# Mutating a nanobody against a zinc finger CGNR domain-containing protein

The target, a zinc finger CGNR domain-containing protein or one domain of it: MHLNPYGEDAVKLAADLANRRPADACELTDRCRAAGLVVEGPATPEDLERTGEVLDAWEKVVDTTDEHERAELVNRMLAAAAAYPRMTNHVGTGWHLHYRDAGQPLGGVLFSLIAVGTALHLAGRGVHRLRRCAVTECTTIFADTSRTGRQRYCSPRCANRDAVRRHRARVA

The starting nanobody: QLQLVESGGGLVQAGGSMRLSCAASGTDSLFYMGWHRQAPGKQRELVAKIAFGIEIYDDSVKGRFTISRDNTKNTVYLQMNSLKVEDTAVYYCAAKTYRDAGYTYWGQGTQVTVSS

The site is mostly helical, mixing charged target residues (Arg50, Glu53, Asp56, Lys60, Arg76) with nonpolar ones (Val54, Ala57, Leu73, Met77, Phe111). The nanobody meets it with all three binding loops, CDR1 to CDR3. Numbering is sequential along each chain, not by an antibody scheme, and every mutation is in the binder. All structures and effects on binding here come from computation, not experiment.

## Ala51Val

What does a slightly larger side chain do here in CDR2? Computed binding goes up. Alanine only grazes target Glu53 and Ala57, whereas valine rests against Glu53, and binder Phe52 gains contact with target Ala80. The extra methyl groups probably fill spare room. This becomes the running best.

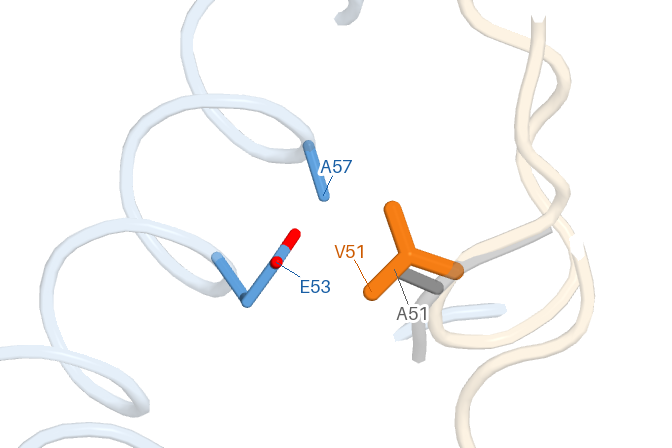
Ala51Val, with the old side chain gray, the new one orange, and target Glu53 and Ala57 blue. Only one of the repeated predictions is pictured each time, with dashes for its possible hydrogen bonds; a bond that most other predictions lack is treated as absent in the text.

## Tyr32Arg + Val51Met + Ile56Asp

How do two new charges and a longer side chain fare? Computed binding goes down sharply. Binder Tyr32 and Val51 normally touch target Glu53, and Ile56 touches target Asp56, but the variant cannot be placed reliably. Repulsion between the two aspartates is one possible cause.

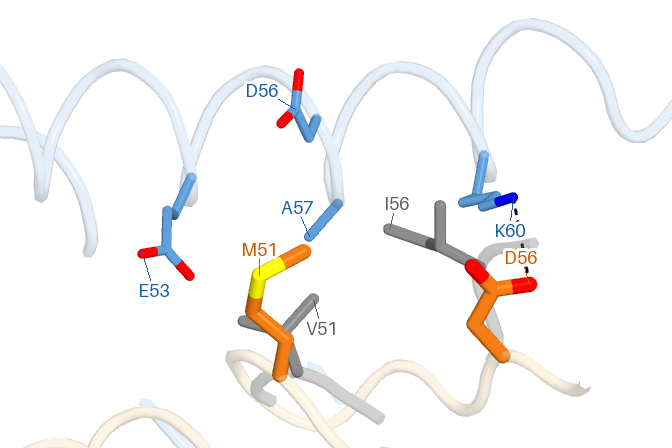
Val51Met and Ile56Asp with target Glu53, Asp56, Ala57 and Lys60.

## Phe52Pro

Can proline stand in for an aromatic ring? No, computed binding goes far down. Phenylalanine lies against target Glu53, Val54, Ala80 and Phe111; with proline, no dependable complex emerges. Proline probably cannot cover that patch, and may also distort CDR2.

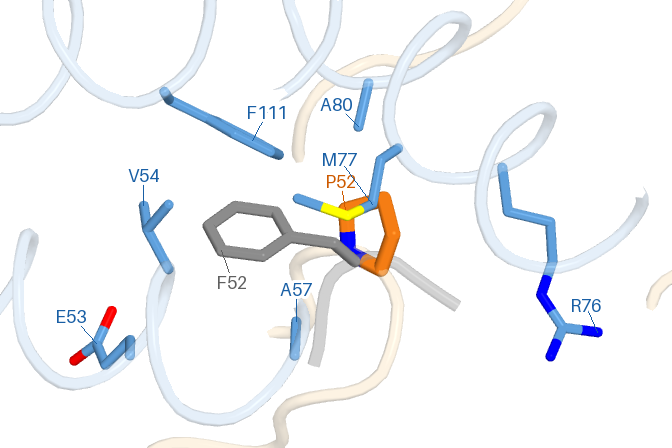
Phe52Pro with target Glu53, Val54, Ala80 and Phe111.

## Glu55Asp

Does shortening this acidic side chain matter? Computed binding holds about level. Glutamate forms a salt bridge with target Arg76; aspartate keeps it and adds both a salt bridge and a backbone hydrogen bond to target Lys60. These additions bring no clear gain, so the mutation is not kept.

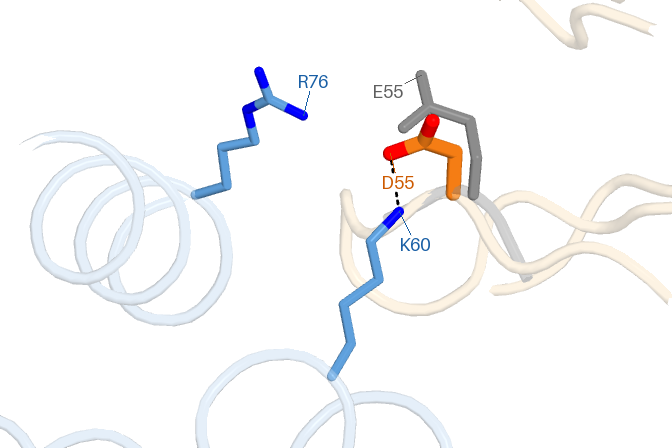
Glu55Asp with target Lys60 and Arg76.

## Tyr32Asp + Val51Trp + Phe52Ser + Ile56Tyr

What if the aromatic rings are redistributed? Computed binding goes down steeply, and the nanobody's placement becomes uncertain. Serine presumably cannot replace the ring against target Val54 and Phe111, while binder Asp32 might repel target Glu53. The trial cannot separate the four effects.

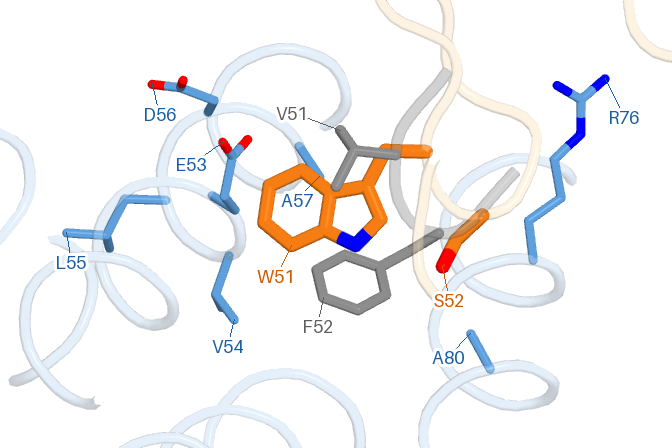
Phe52Ser and Val51Trp, laid onto the earlier pose, with target Glu53, Val54 and Ala57.

## Val51Leu + Gly53Leu + Lys96Glu + Tyr98Met

What follows from enlarging CDR2 side chains and reversing a CDR3 charge? Computed binding goes far down, leaving no trustworthy pose. Binder Lys96 pairs with target Glu49 and Glu53, which glutamate would probably repel. Leucine might also disturb the backbone hydrogen bond from binder Gly53 to target Arg76.

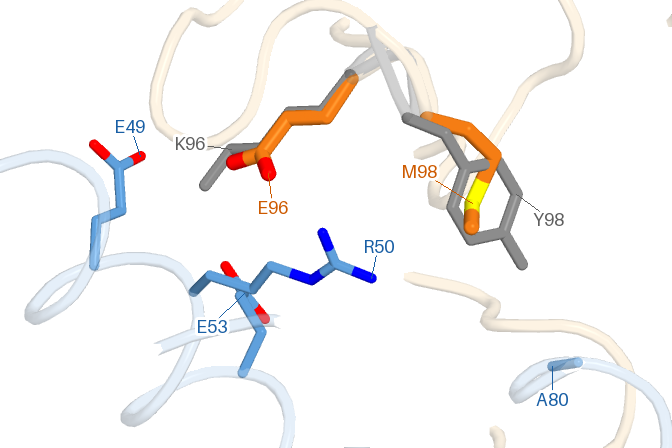
Tyr98Met and Lys96Glu, laid onto the earlier pose, with target Glu49, Arg50, Glu53 and Ala80.

## Phe52Tyr + Tyr98Met + Ala101Ser

How do two added hydroxyls and a methionine fare? Computed binding goes up, and all three mutations join the running best. Binder Tyr52 still covers target Val54, Ala80 and Phe111, but trades contact with Glu53 for a hydrogen bond to Arg50. Met98 makes a backbone hydrogen bond to that arginine, replacing tyrosine's contacts with target Arg50 and Ala80, and position 101 shifts from target Arg50 to Glu46. Binder Phe31 and Val51 gain contact with target Arg50 and Ala57, respectively. Tyrosine plausibly suits a nonpolar patch with a charged rim, though its share is not isolated.

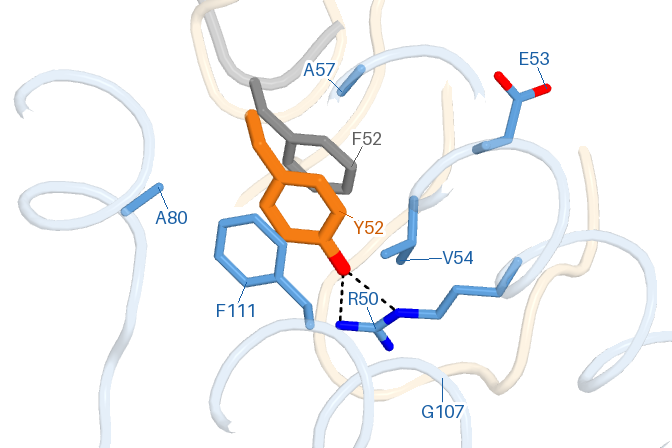
Phe52Tyr with target Arg50, Val54, Ala80 and Phe111.

## Ile54Phe + Glu55Leu + Lys96Asp

Does a more hydrophobic CDR2 go well with an acid at 96? Computed binding goes down heavily, and the complex cannot be modelled confidently. Aspartate would probably repel the lysine's partners, target Glu49 and Glu53. Phenylalanine may also fit less well where isoleucine meets target Leu73 and Met77.

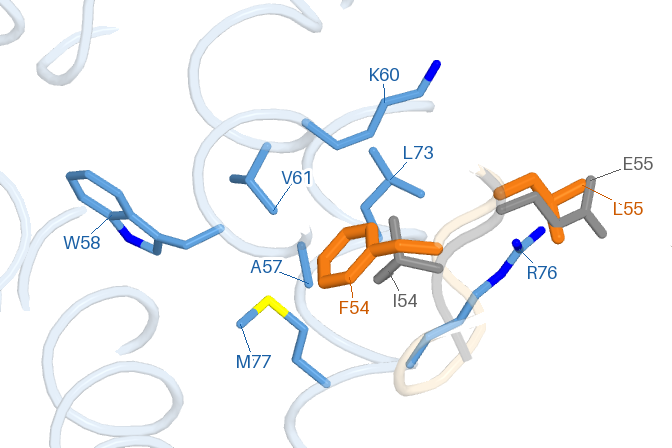
Ile54Phe and Glu55Leu, laid onto the earlier pose, with target Lys60, Leu73, Arg76 and Met77.

## Tyr103Phe

What does removing this hydroxyl do? Computed binding hardly moves. Either ring only brushes target Glu46, suggesting a peripheral position, and tyrosine stays.

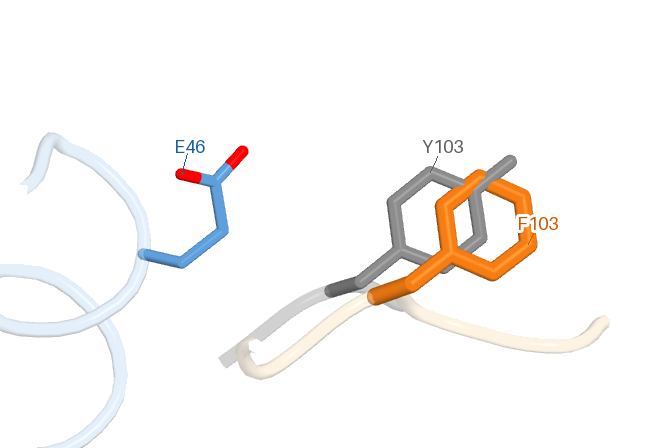
Tyr103Phe with target Glu46.

## Ile56Asn

Does a polar side chain suit position 56? Computed binding goes down. Isoleucine leans on target Asp56, while asparagine scarcely reaches Asp56, Ala57 or Lys60. Nonpolar bulk seems useful even beside charged residues, whose carbon atoms also offer packing surface.

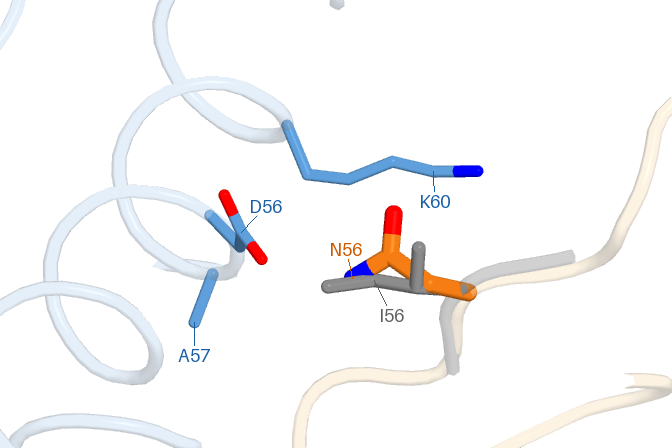
Ile56Asn with target Asp56, Ala57 and Lys60.

## Lys96Arg + Arg99Ser + Ser101Thr + Gly102Val

What if CDR3 changes while position 96 stays positive? Computed binding goes far down. Arginine keeps both salt bridges, Thr101 meets target Arg50, and Val102 takes over contact with target Glu46. However, binder Phe31 loses target Arg50 and Val51 loses target Ala57. The nanobody may have shifted, but these contacts do not fully explain so large a drop.

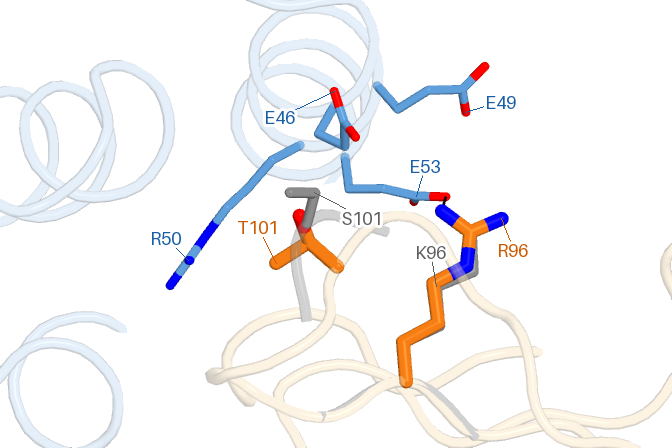
Ser101Thr and Lys96Arg, with the old binder laid onto the new pose, beside target Glu46, Glu49, Arg50 and Glu53.

## Leu30Val + Glu55Asp + Asp100Arg

What comes of one mutation in each loop? Computed binding is essentially unchanged, so none is kept. Position 30 has no stable contact either way. Asp55 bridges to target Lys60 and Arg76, but binder positions 98 and 100 lose their backbone hydrogen bonds to target Arg50. Gains and losses may cancel.

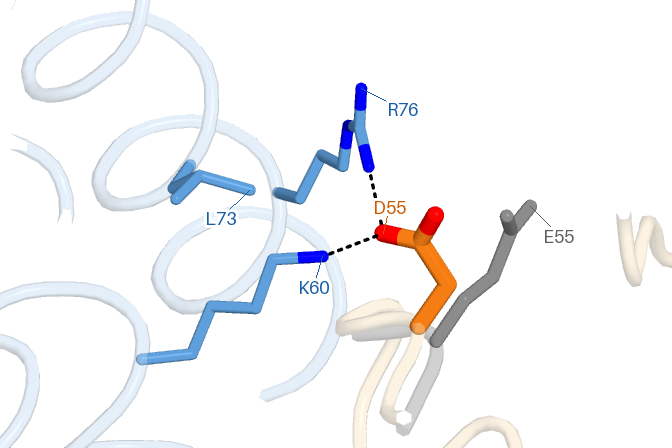
Glu55Asp with target Lys60, Leu73 and Arg76.

## Lys49Asp + Tyr52Met + Gly102Arg

How do two charge changes combine with a flexible side chain at 52? Computed binding goes down sharply, with no reliable arrangement of the chains. Binder Lys49 pairs with target Glu53 and Asp56, so aspartate probably turns attraction into repulsion. Methionine also lacks tyrosine's ring and hydroxyl.

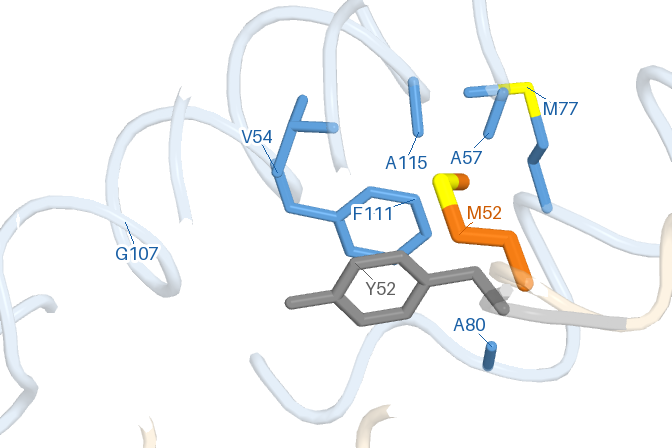
Tyr52Met, laid onto the earlier pose, with target Val54, Ala80 and Phe111.

## Lys49Met + Ile54Tyr + Met98Glu + Arg99Ile

What if two positive charges go, and a ring and an acid arrive? Computed binding goes far down, and the pose is unresolved. Methionine cannot form lysine's salt bridges to target Glu53 and Asp56, and tyrosine might crowd target Leu73 and Met77. Neither explanation is tested alone.

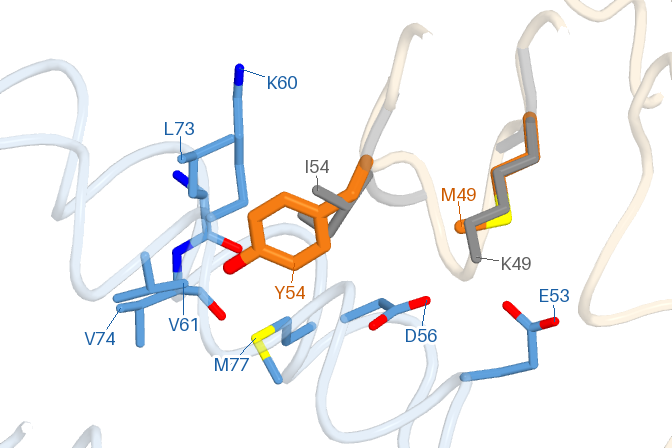
Ile54Tyr and Lys49Met, laid onto the earlier pose, with target Glu53, Asp56, Leu73 and Met77.

## Phe31Trp

Does a larger CDR1 ring make a difference? Computed binding stays about the same, and phenylalanine remains. Both rings touch target Arg50 and Glu53. Elsewhere, binder Ile56 gains target Ala57, while Lys96 loses its salt bridge to target Glu53.

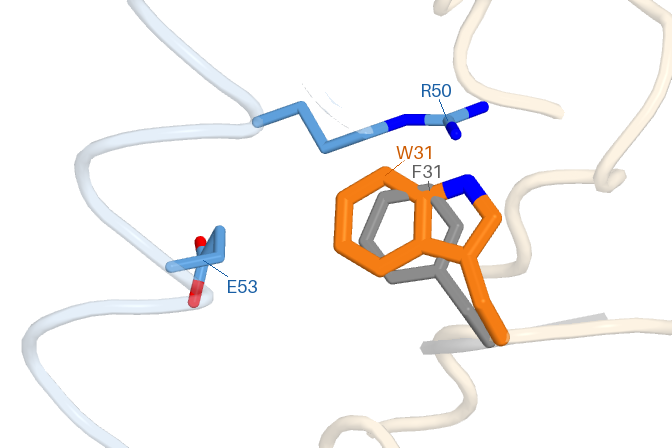
Phe31Trp with target Arg50 and Glu53.

## Phe31Gln + Ile54Phe + Asp100Met

What happens when CDR1 loses a ring, CDR2 gains one and CDR3 loses an acid? Computed binding goes down by a wide margin. Phe54 keeps isoleucine's partners and adds target Val61, but Gln31 only skims target Arg50 and Glu53. Both CDR3 backbone hydrogen bonds to Arg50 disappear, as does binder Lys49's bridge to Glu53. These scattered losses probably outweigh the added packing.

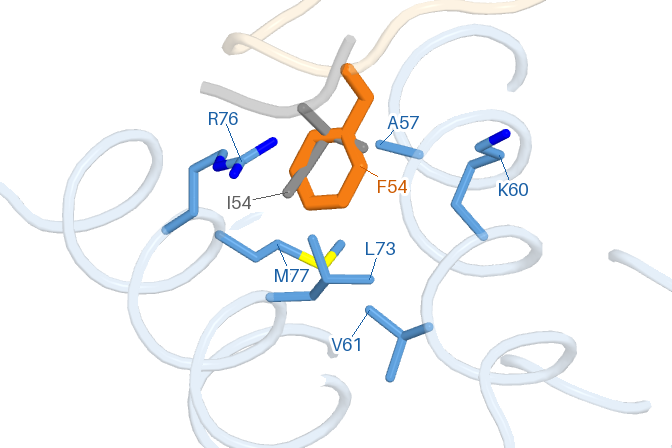
Ile54Phe with target Ala57, Val61, Leu73 and Met77.

## Glu55Asp + Ile56Leu + Asp100Arg + Tyr103Glu

How do two conservative CDR2 mutations combine with new CDR3 charges? Computed binding goes up, making this the running best. Asp55 forms salt bridges with target Lys60 and Arg76, which glutamate now barely reaches, and Leu56 touches target Lys60 as well as Asp56. Arg100 gives up a hydrogen bond to target Arg50 and merely grazes Pro105; Glu103 has no lasting contact. Because Glu55Asp + Asp100Arg makes little difference alongside Leu30Val, Leu56 is a plausible contributor, though not a demonstrated one.

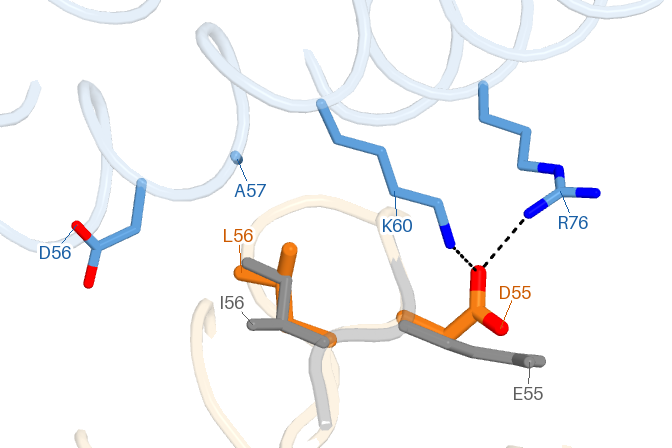
Ile56Leu and Glu55Asp with target Asp56, Ala57, Lys60 and Arg76.

## Phe31Tyr + Tyr52Asn + Asp55Thr

What do three neutral polar replacements do? Computed binding goes down steeply, and no convincing pose is found. Asparagine is probably too small and polar for the patch around target Val54 and Phe111, and threonine cannot form salt bridges with target Lys60 and Arg76.

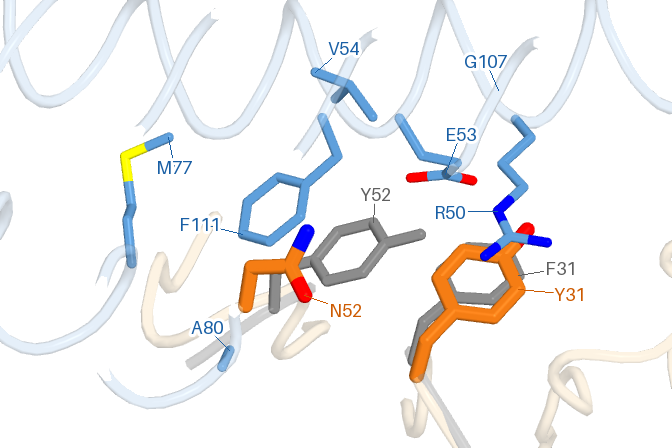
Tyr52Asn and Phe31Tyr, laid onto the earlier pose, with target Arg50, Glu53, Val54 and Phe111.

## The final design and what the target wants

The best design overall: QLQLVESGGGLVQAGGSMRLSCAASGTDSLFYMGWHRQAPGKQRELVAKIVYGIDLYDDSVKGRFTISRDNTKNTVYLQMNSLKVEDTAVYYCAAKTMRRSGETYWGQGTQVTVSS

It carries Ala51Val + Phe52Tyr + Glu55Asp + Ile56Leu + Tyr98Met + Asp100Arg + Ala101Ser + Tyr103Glu. Its computed binding is far above the starting design's, and its interface is confidently predicted.

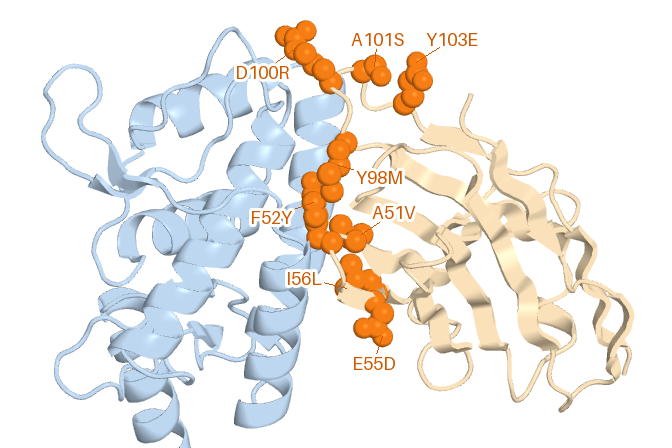
The final complex, with the target pale blue, the binder pale orange and the mutated side chains as orange spheres.

The predictions favor an interface centred on CDR2: an aromatic ring at 52 over target Val54, Ala80 and Phe111, a compact valine at 51, and an aliphatic side chain at 56. Binder Ile54 stays against target Leu73 and Met77, although its replacements are only tested in combinations. At binder position 31, either phenylalanine or tryptophan serves.

Around this core they favor complementary charges: lysines at 49 and 96 facing the acidic stretch around target Glu53, and an acid at 55 near target Lys60 and Arg76. They disfavor removing the ring at 52, putting asparagine at 56, and combinations that neutralize or reverse those lysines. An added contact alone does not ensure better computed binding.